Substitutions in a minibinder against Ribonuclease VapC

The target is Ribonuclease VapC: MIVDVNILLYAVDESSPHHDVAHAWLEDAMNGDVRVGFPWHSLVGFVRIATHPKIFTAPMTGREAWQFVDEWLDHDMAWVPLPTDRHRRVLGRLIDDHYATGNLVPDAHLAALAIEHGVAICSFDTDFARFPEVEWINPLQR

The starting minibinder is: QREELVKIFLSLSPADRRSVAKEVAMHELIKGDPDEELLDYQQNPTSEEFKKLLARSHLSSDFRRVLREAFRRQQRRRQ

Predicted structure:
Amino acid sequence: MIVDVNILLYAVDESSPHHDVAHAWLEDAMNGDVRVGFPWHSLVGFVRIATHPKIFTAPMTGREAWQFVDEWLDHDMAWVPLPTDRHRRVLGRLIDDHYATGNLVPDAHLAALAIEHGVAICSFDTDFARFPEVEWINPLQR
Amino acid sequence: QREELVKIFLSLSPADRRSVAKEVAMHELIKGDPDEELLDYQQNPTSEEFKKLLARSHLSSDFRRVLREAFRRQQRRRQ
């Protein structure tokens, strides 16, 4: 499976109403027998938002945010899904077939990564229902 | 209706209002640029900033969804 940005953000943000669900889900996944993929899109998005002073009254420093990235990627079950040579075709098809424009393009990118690697995507974002080609796991829905 | 959503938002505790605004702002920032009035409210959650947020245009579908979920949780706590 691969994880969206919101999984990572909720897992570290104890003030979120989704924290307990996201933290438990990520912990169970990392201690399970299925590899957990961390796309660079999700990791970079995590660092960008966790350090954002307009979102958090006490945002993380860049060092603090990167320590989470290092800890996740040091785990035995962690991997980084990279675009394959098919990414151009798969992403282009998703954009065209599903009218994935504007703010949906990052979702289409993650969906393309999931398709290319034959894995599910885990996200709280209901917009992933738009991409029936990929299995979408929402931690709020079992 | 915008008026119904305003009533729901005003019925929430100040902490729940801040939580809703934060969740919507995070979601919008992940996908692009959030509404500046939403960010202003998140940084300084006063009645003045709230009025500015409501005076703009419409509330996004994500804002409406998150707001209704928070209201349902509040109603369950009162039972």

All structures here are computed, and each effect on binding is estimated from the modelled interface rather than measured.

1. The first mutant carries E23Q and K31I in binder helix 2. The starting design, our initial template, cannot be placed reliably on the target, so neither original residue has known partners. The pair is predicted to weaken binding. The mutant's placement is also uncertain, leaving no contacts to explain the result, and the template stays as it is.

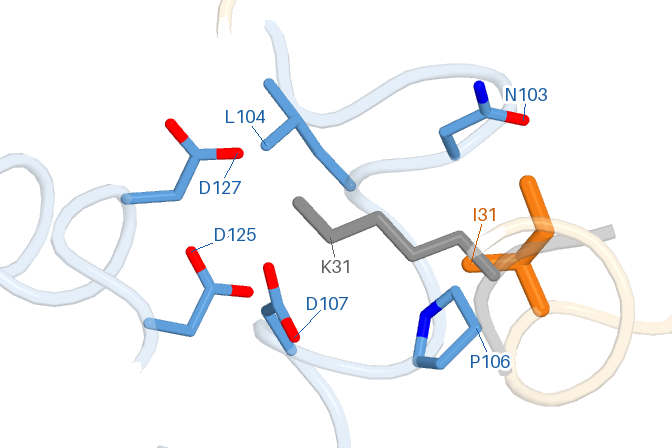
K31I is shown with the old side chain in gray, the new one in orange, and target residues including N103, D107, D125 and D127 in blue. Dashes in these pictures mark polar contacts in a single prediction; the text counts only contacts that most of the models share.

2. H27Q and I30L in helix 2 come with L39A in helix 3 and Q43N in a loop, again with no dependable starting contacts. Together they are predicted to impair binding. No clear binding mode emerges, so the cause stays open, and none is kept.

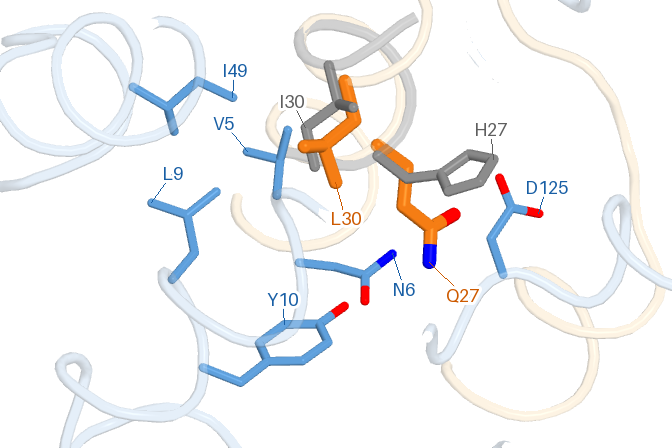
I30L and H27Q appear with target V5, N6, L9, Y10, I49 and D125.

3. E23F in helix 2 and R68L in helix 5 replace two charged residues, whose partners are unknown, with hydrophobic ones. This mutant is predicted to strengthen binding and becomes the template. The binder now adopts a defined position, with F23 against target Y10, P17 and H18, while L68 makes no lasting contact. A phenyl ring plausibly suits that patch of rings better than glutamate, although the two substitutions are not tested separately.

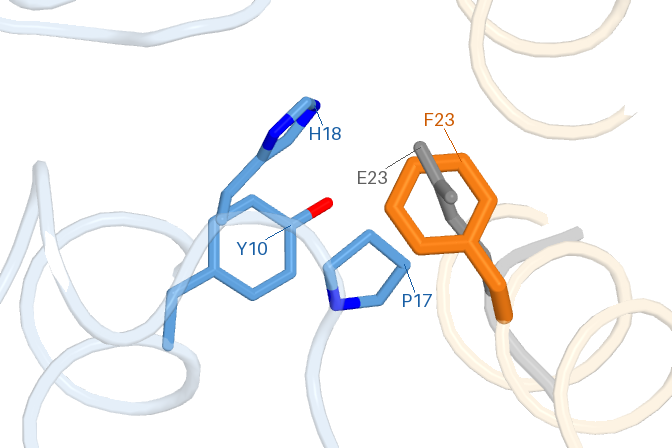
E23F is shown beside target Y10, P17 and H18.

4. Next come L29F, I30F, K31R and V66A. Binder L29 hydrogen-bonds through its backbone to target R48 and rests against R48, I49, H52 and I55, while binder I30 meets target N6, L9 and I49. Binder K31 lies against target N103 and forms salt bridges with D107, D125 and D127, and binder V66 touches target P17. The combination is predicted to weaken binding greatly and is dropped. The binder no longer docks reliably, perhaps because three bulkier side chains in a row overcrowd the site.

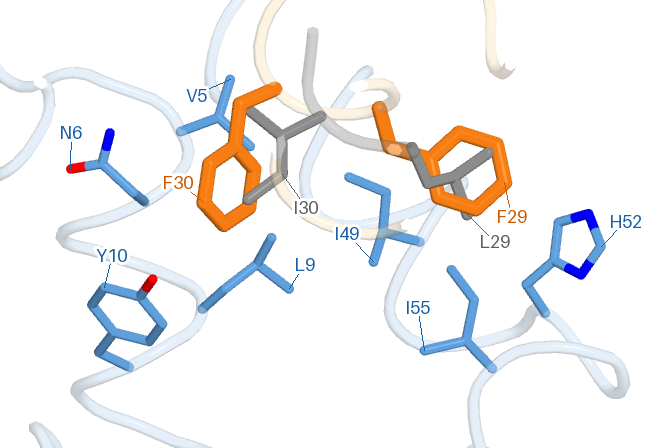
I30F and L29F appear with target residues including N6, L9, I49, H52 and I55.

5. This mutant combines S19R, H27Q, D40E and F63Q. Binder S19 grazes target S15, binder D40 forms a salt bridge with target K54, and the other two have no consistent partner. The set is predicted to improve binding, and all four are carried forward. Q27 gains a hydrogen bond to target Y10, E40 preserves the salt bridge, R19 still only grazes target S15, and Q63 remains free. The glutamine amide pairing with the tyrosine is a plausible contributor, though its effect is not isolated.

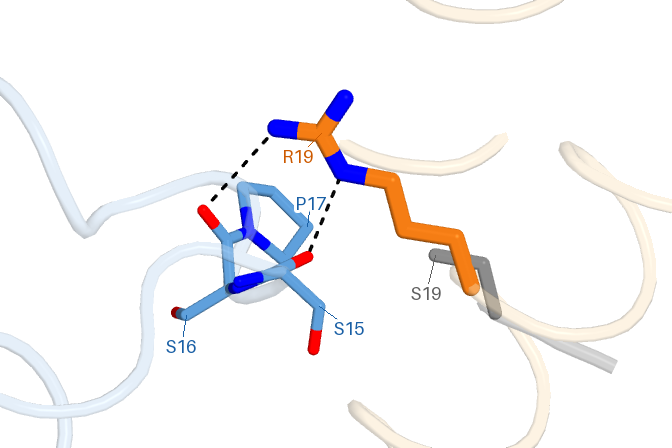
S19R is shown near target S15, S16 and P17.

6. E28A in helix 2 and A55E in helix 4 alter residues with no stable hold on the target. The pair is predicted to strengthen binding and joins the template. Neither new side chain engages the target. Elsewhere, binder M26 gains contact with target L9, and binder Q42 loses a hydrogen bond to the backbone of target K54. Any benefit seems indirect, and the contacts do not clearly explain it.

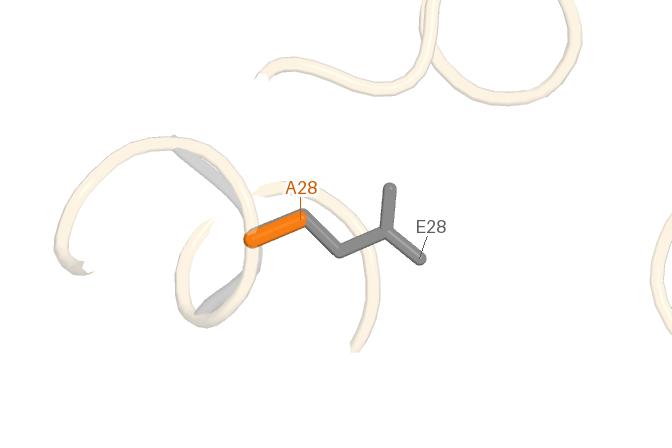
E28A is shown with no target residue close enough to draw.

7. D33T changes a loop residue that brushes target N103, and L39Y changes a leucine lying against target K54 and I55. The mutant is predicted to impair binding and is set aside. T33 has no lasting contact, Y39 only skims target K54, and the binder shifts. It gains hydrogen bonds to target N103 and H52, but binder E36, D62 and V66 lose target K54, H18 and P17, respectively. Tyrosine may fit poorly in the space leucine occupies.

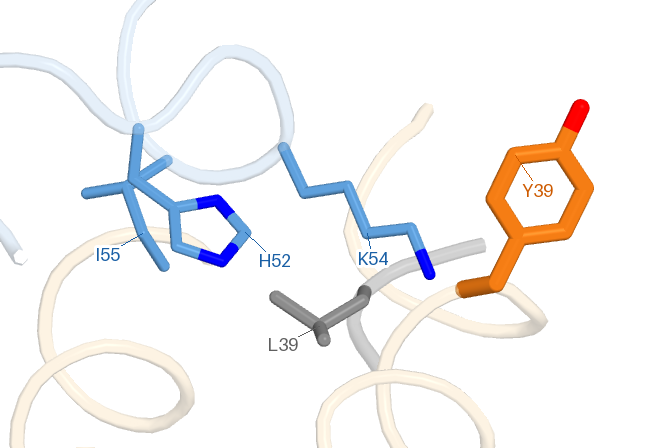
L39Y appears with target H52, K54 and I55.

8. Q43A shortens a loop residue in light contact with target P53 and K54, while F71M changes a helix 5 residue with no regular partner. These substitutions are predicted to weaken binding sharply, so the template stands. Neither new residue holds the target. Binder Q42 regains its bond to the target K54 backbone, but binder D62 and V66 let go of target H18 and P17, suggesting that helix 5 is disturbed.

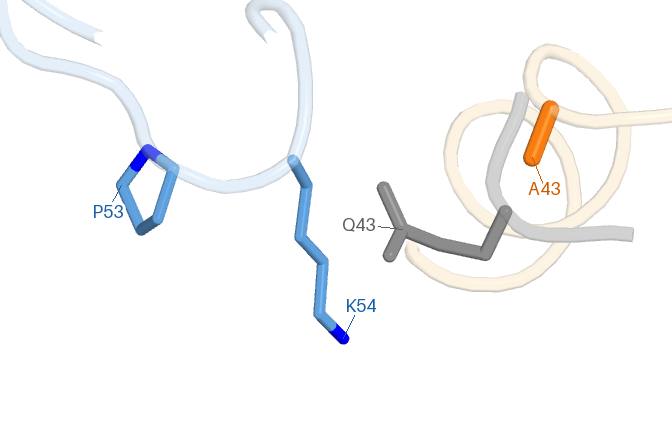
Q43A is shown next to target P53 and K54.

9. L29A is paired with S47P in helix 4. Binder L29 sits against target I49, H52 and I55, whereas binder S47 has no persistent contact. The pair is predicted to impair binding severely and is discarded. A29 keeps the backbone hydrogen bond to target R48 and contact with I49, but no longer reaches H52 or I55. The helix 5 contacts with target H18 and P17 also disappear. Lost hydrophobic packing is a likely cost, and proline may additionally disturb its helix.

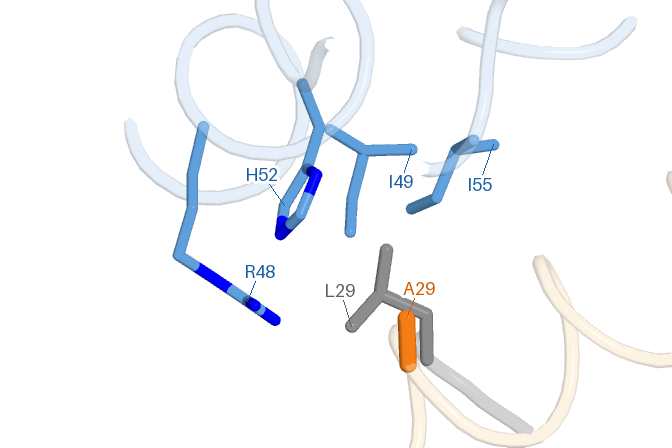
L29A appears with target R48, I49, H52 and I55.

10. Q42R replaces a helix 3 residue that lightly touches target K54 and I55, and R64A replaces one with no settled partner. This mutant is predicted to weaken binding substantially and is not kept. Neither new residue engages the target. Binder H58, Q63 and F71 find target N103, T126 and P17, while binder M26, D62 and V66 lose target Y10, H18 and P17. The rearranged contacts apparently do not make up for those lost.

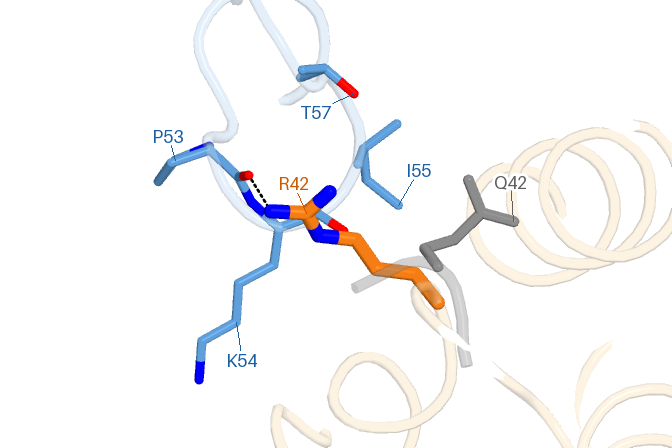
Q42R is shown with target P53, K54, I55 and T57.

11. K31N changes the lysine that pairs with target D107, D125 and D127, and D62H changes the aspartate hydrogen-bonded to target H18. Together they are predicted to impair binding greatly, and the template is retained. The mutant has no dependable placement. Short, neutral asparagine probably cannot replace a positive charge reaching into an acidic cluster, although D62H may share the blame.

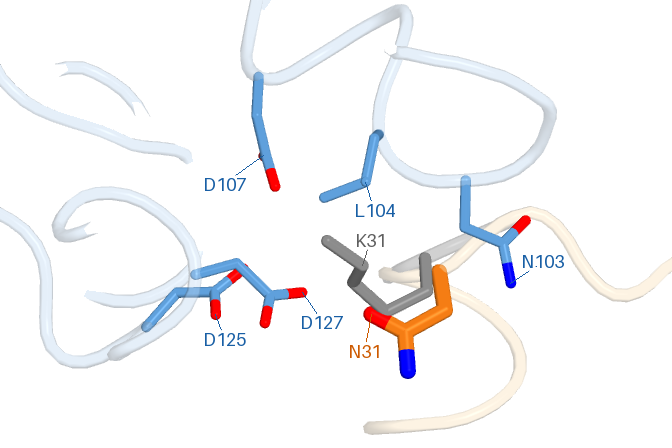
K31N appears with target N103, L104, D107, D125 and D127.

12. F23L comes with Q43M. Binder F23 lies against target Y10, P17 and H18, and binder Q43 skims target P53 and K54. The mutant is predicted to weaken binding markedly and is dropped. L23 keeps target Y10 and H18 but loses P17, while M43 settles against target K54. An aromatic face stacks well on proline, so losing the ring is a reasonable, if unisolated, explanation.

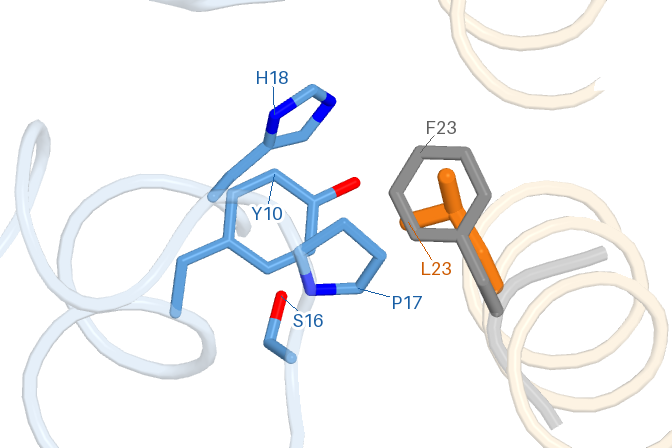
F23L is shown beside target Y10, S16, P17 and H18.

13. K22Y, Q27M, K31V and G32A alter helix 2 and the following loop. Binder K22 forms a salt bridge with target D13, hydrogen-bonds to S15 and lies along I55 and F56. Binder Q27 bonds to target Y10, binder K31 meets the acidic cluster, and binder G32 brushes target N103. The set is predicted to impair binding severely and is rejected. No reliable complex remains, plausibly because the replacements give up both positive charges and a hydrogen-bonding amide.

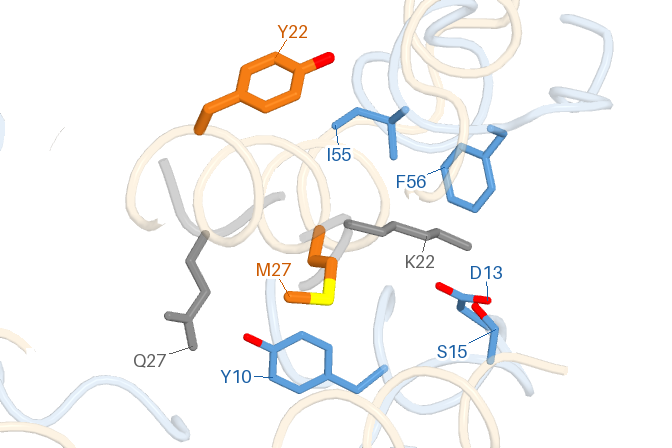
K22Y and Q27M are overlaid on the template's pose, with target Y10, D13, S15, I55 and F56.

14. F23I, K31I, L39I and V66T all introduce beta-branched side chains. The original residues contact, in order, the target's Y10/P17/H18 patch, its acidic cluster, K54 and I55, and P17. This combination is predicted to weaken binding greatly, leaving the template unchanged. The binder's position again becomes uncertain. Losing the aromatic ring and the lysine charge could account for this, but individual effects cannot be separated.

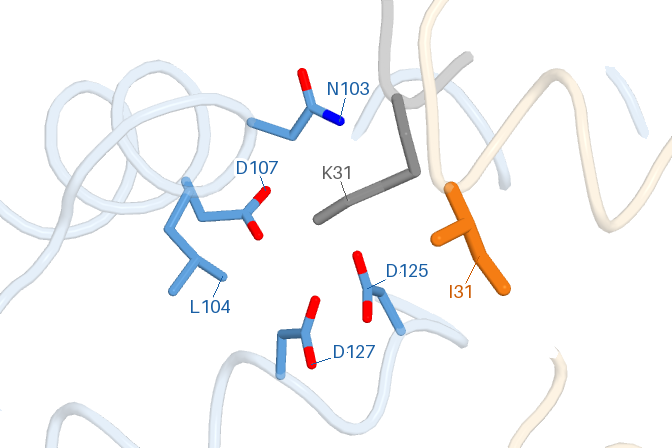
K31I is overlaid on the template's pose, with target N103, L104, D107, D125 and D127.

15. Q42W is made alone, where glutamine only grazes target K54 and I55. It is predicted to improve binding and enters the template. W42 hydrogen-bonds to the target K54 backbone and covers I55 and T57, and binder Q43 now meets target T57 too. The indole offers both a broad nonpolar face and a hydrogen-bond donor. That seems to outweigh binder M26 losing target L9 and Y10, and binder E36 losing its salt bridge to target K54.

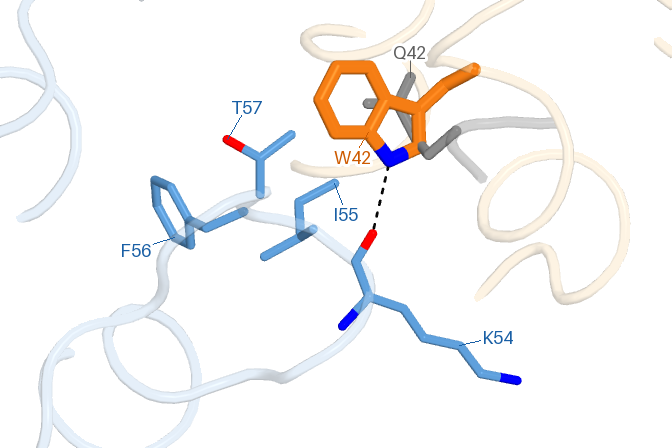
Q42W appears with target K54, I55, F56 and T57.

16. L39Y now returns on its own, replacing the leucine against target K54 and I55. The substitution is predicted to impair binding strongly and is not adopted. Y39 touches the same residues, and binder M26 regains target Y10. However, binder E40 loses its salt bridge, W42 its hydrogen bond, and Q43 its contact with target T57. As in mutant 7, the larger ring appears to be accommodated at the expense of other contacts.

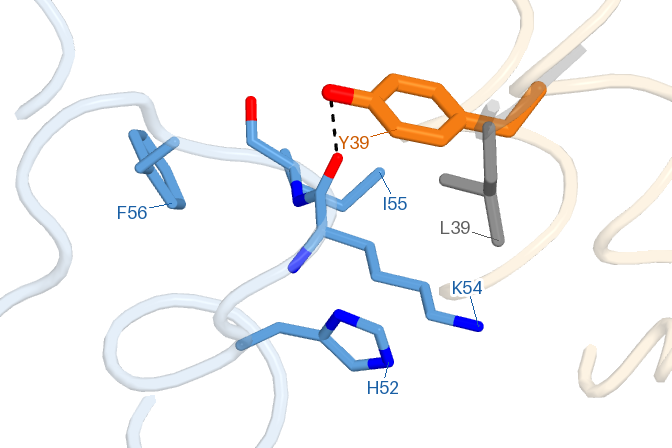
L39Y is shown with target H52, K54, I55 and F56.

17. R19S restores the starting serine where arginine now rests on target P17, and D35S changes a loop residue without a stable partner. The pair is predicted to weaken binding considerably, so neither is kept. S19 only brushes target S15, and S35 stays unengaged. Binder Q43 loses target T57, although binder M26 and E36 recover target Y10 and K54. Serine's shorter reach may account for part of the loss.

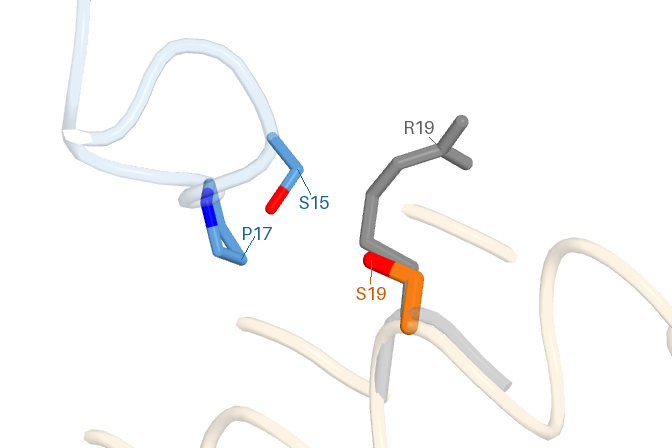
R19S appears near target S15 and P17.

18. W42R replaces the tryptophan that bonds to the target K54 backbone and covers I55 and T57, while N44D changes a loop residue with no lasting contact. This mutant is predicted to impair binding greatly and is discarded. R42 keeps the hydrogen bond and lies against target K54 and I55, and binder D44 remains free. Neither binder R42 nor Q43 holds target T57, which suggests that the hydrogen bond alone cannot stand in for tryptophan's packing.

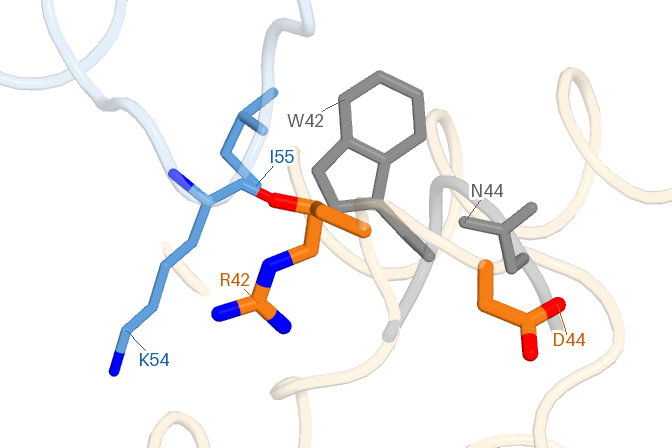
W42R and N44D are shown with target K54 and I55, with the old binder overlaid on the new pose.

The best design is mutant 15, which carries S19R, E23F, H27Q, E28A, D40E, Q42W, A55E, F63Q and R68L. Its interface is modelled with confidence, and it is predicted to bind far more strongly than the starting design.

Its sequence is: QREELVKIFLSLSPADRRRVAKFVAMQALIKGDPDEELLEYWQNPTSEEFKKLLERSHLSSDQRRVLLEAFRRQQRRRQ

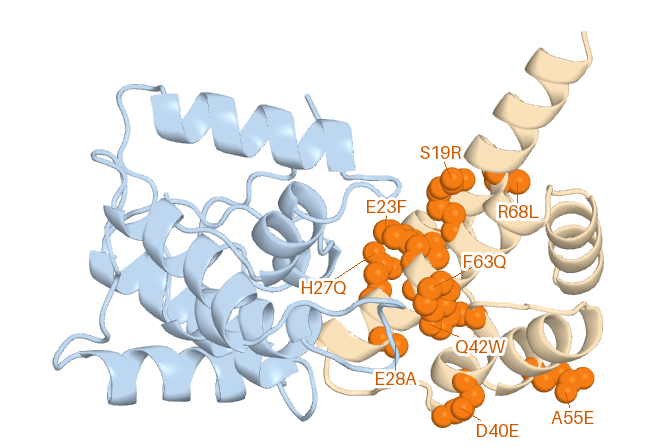
The whole final complex shows the target in pale blue and the binder in pale orange, with side chains that differ from the start as orange spheres.

For this target, the predictions favor an interface built on binder helix 2. They favor lysine at 31 for target D107, D125 and D127, lysine at 22 for target D13 and S15, and an aromatic ring at 23 for target Y10, P17 and H18. Binder M26, L29 and I30 supply medium-sized hydrophobic side chains around target I49. Binder Q27 offers an amide to target Y10, and the long binder R19 reaches target P17. These preferences are inferred from contacts and combined substitutions.

The most direct evidence is in helix 3, where single substitutions favor tryptophan over glutamine at 42 and leucine over tyrosine at 39, both against the target loop containing K54 and I55. An acidic residue at binder position 40 pairs with target K54, while binder Q43, D62 and V66 add contacts with target T57, H18 and P17. The predictions disfavor tyrosine at 39, along with combinations that replace either helix 2 lysine, remove the ring at 23, shrink 19 or 29, put phenylalanine at 29 and 30, or place arginine at 42.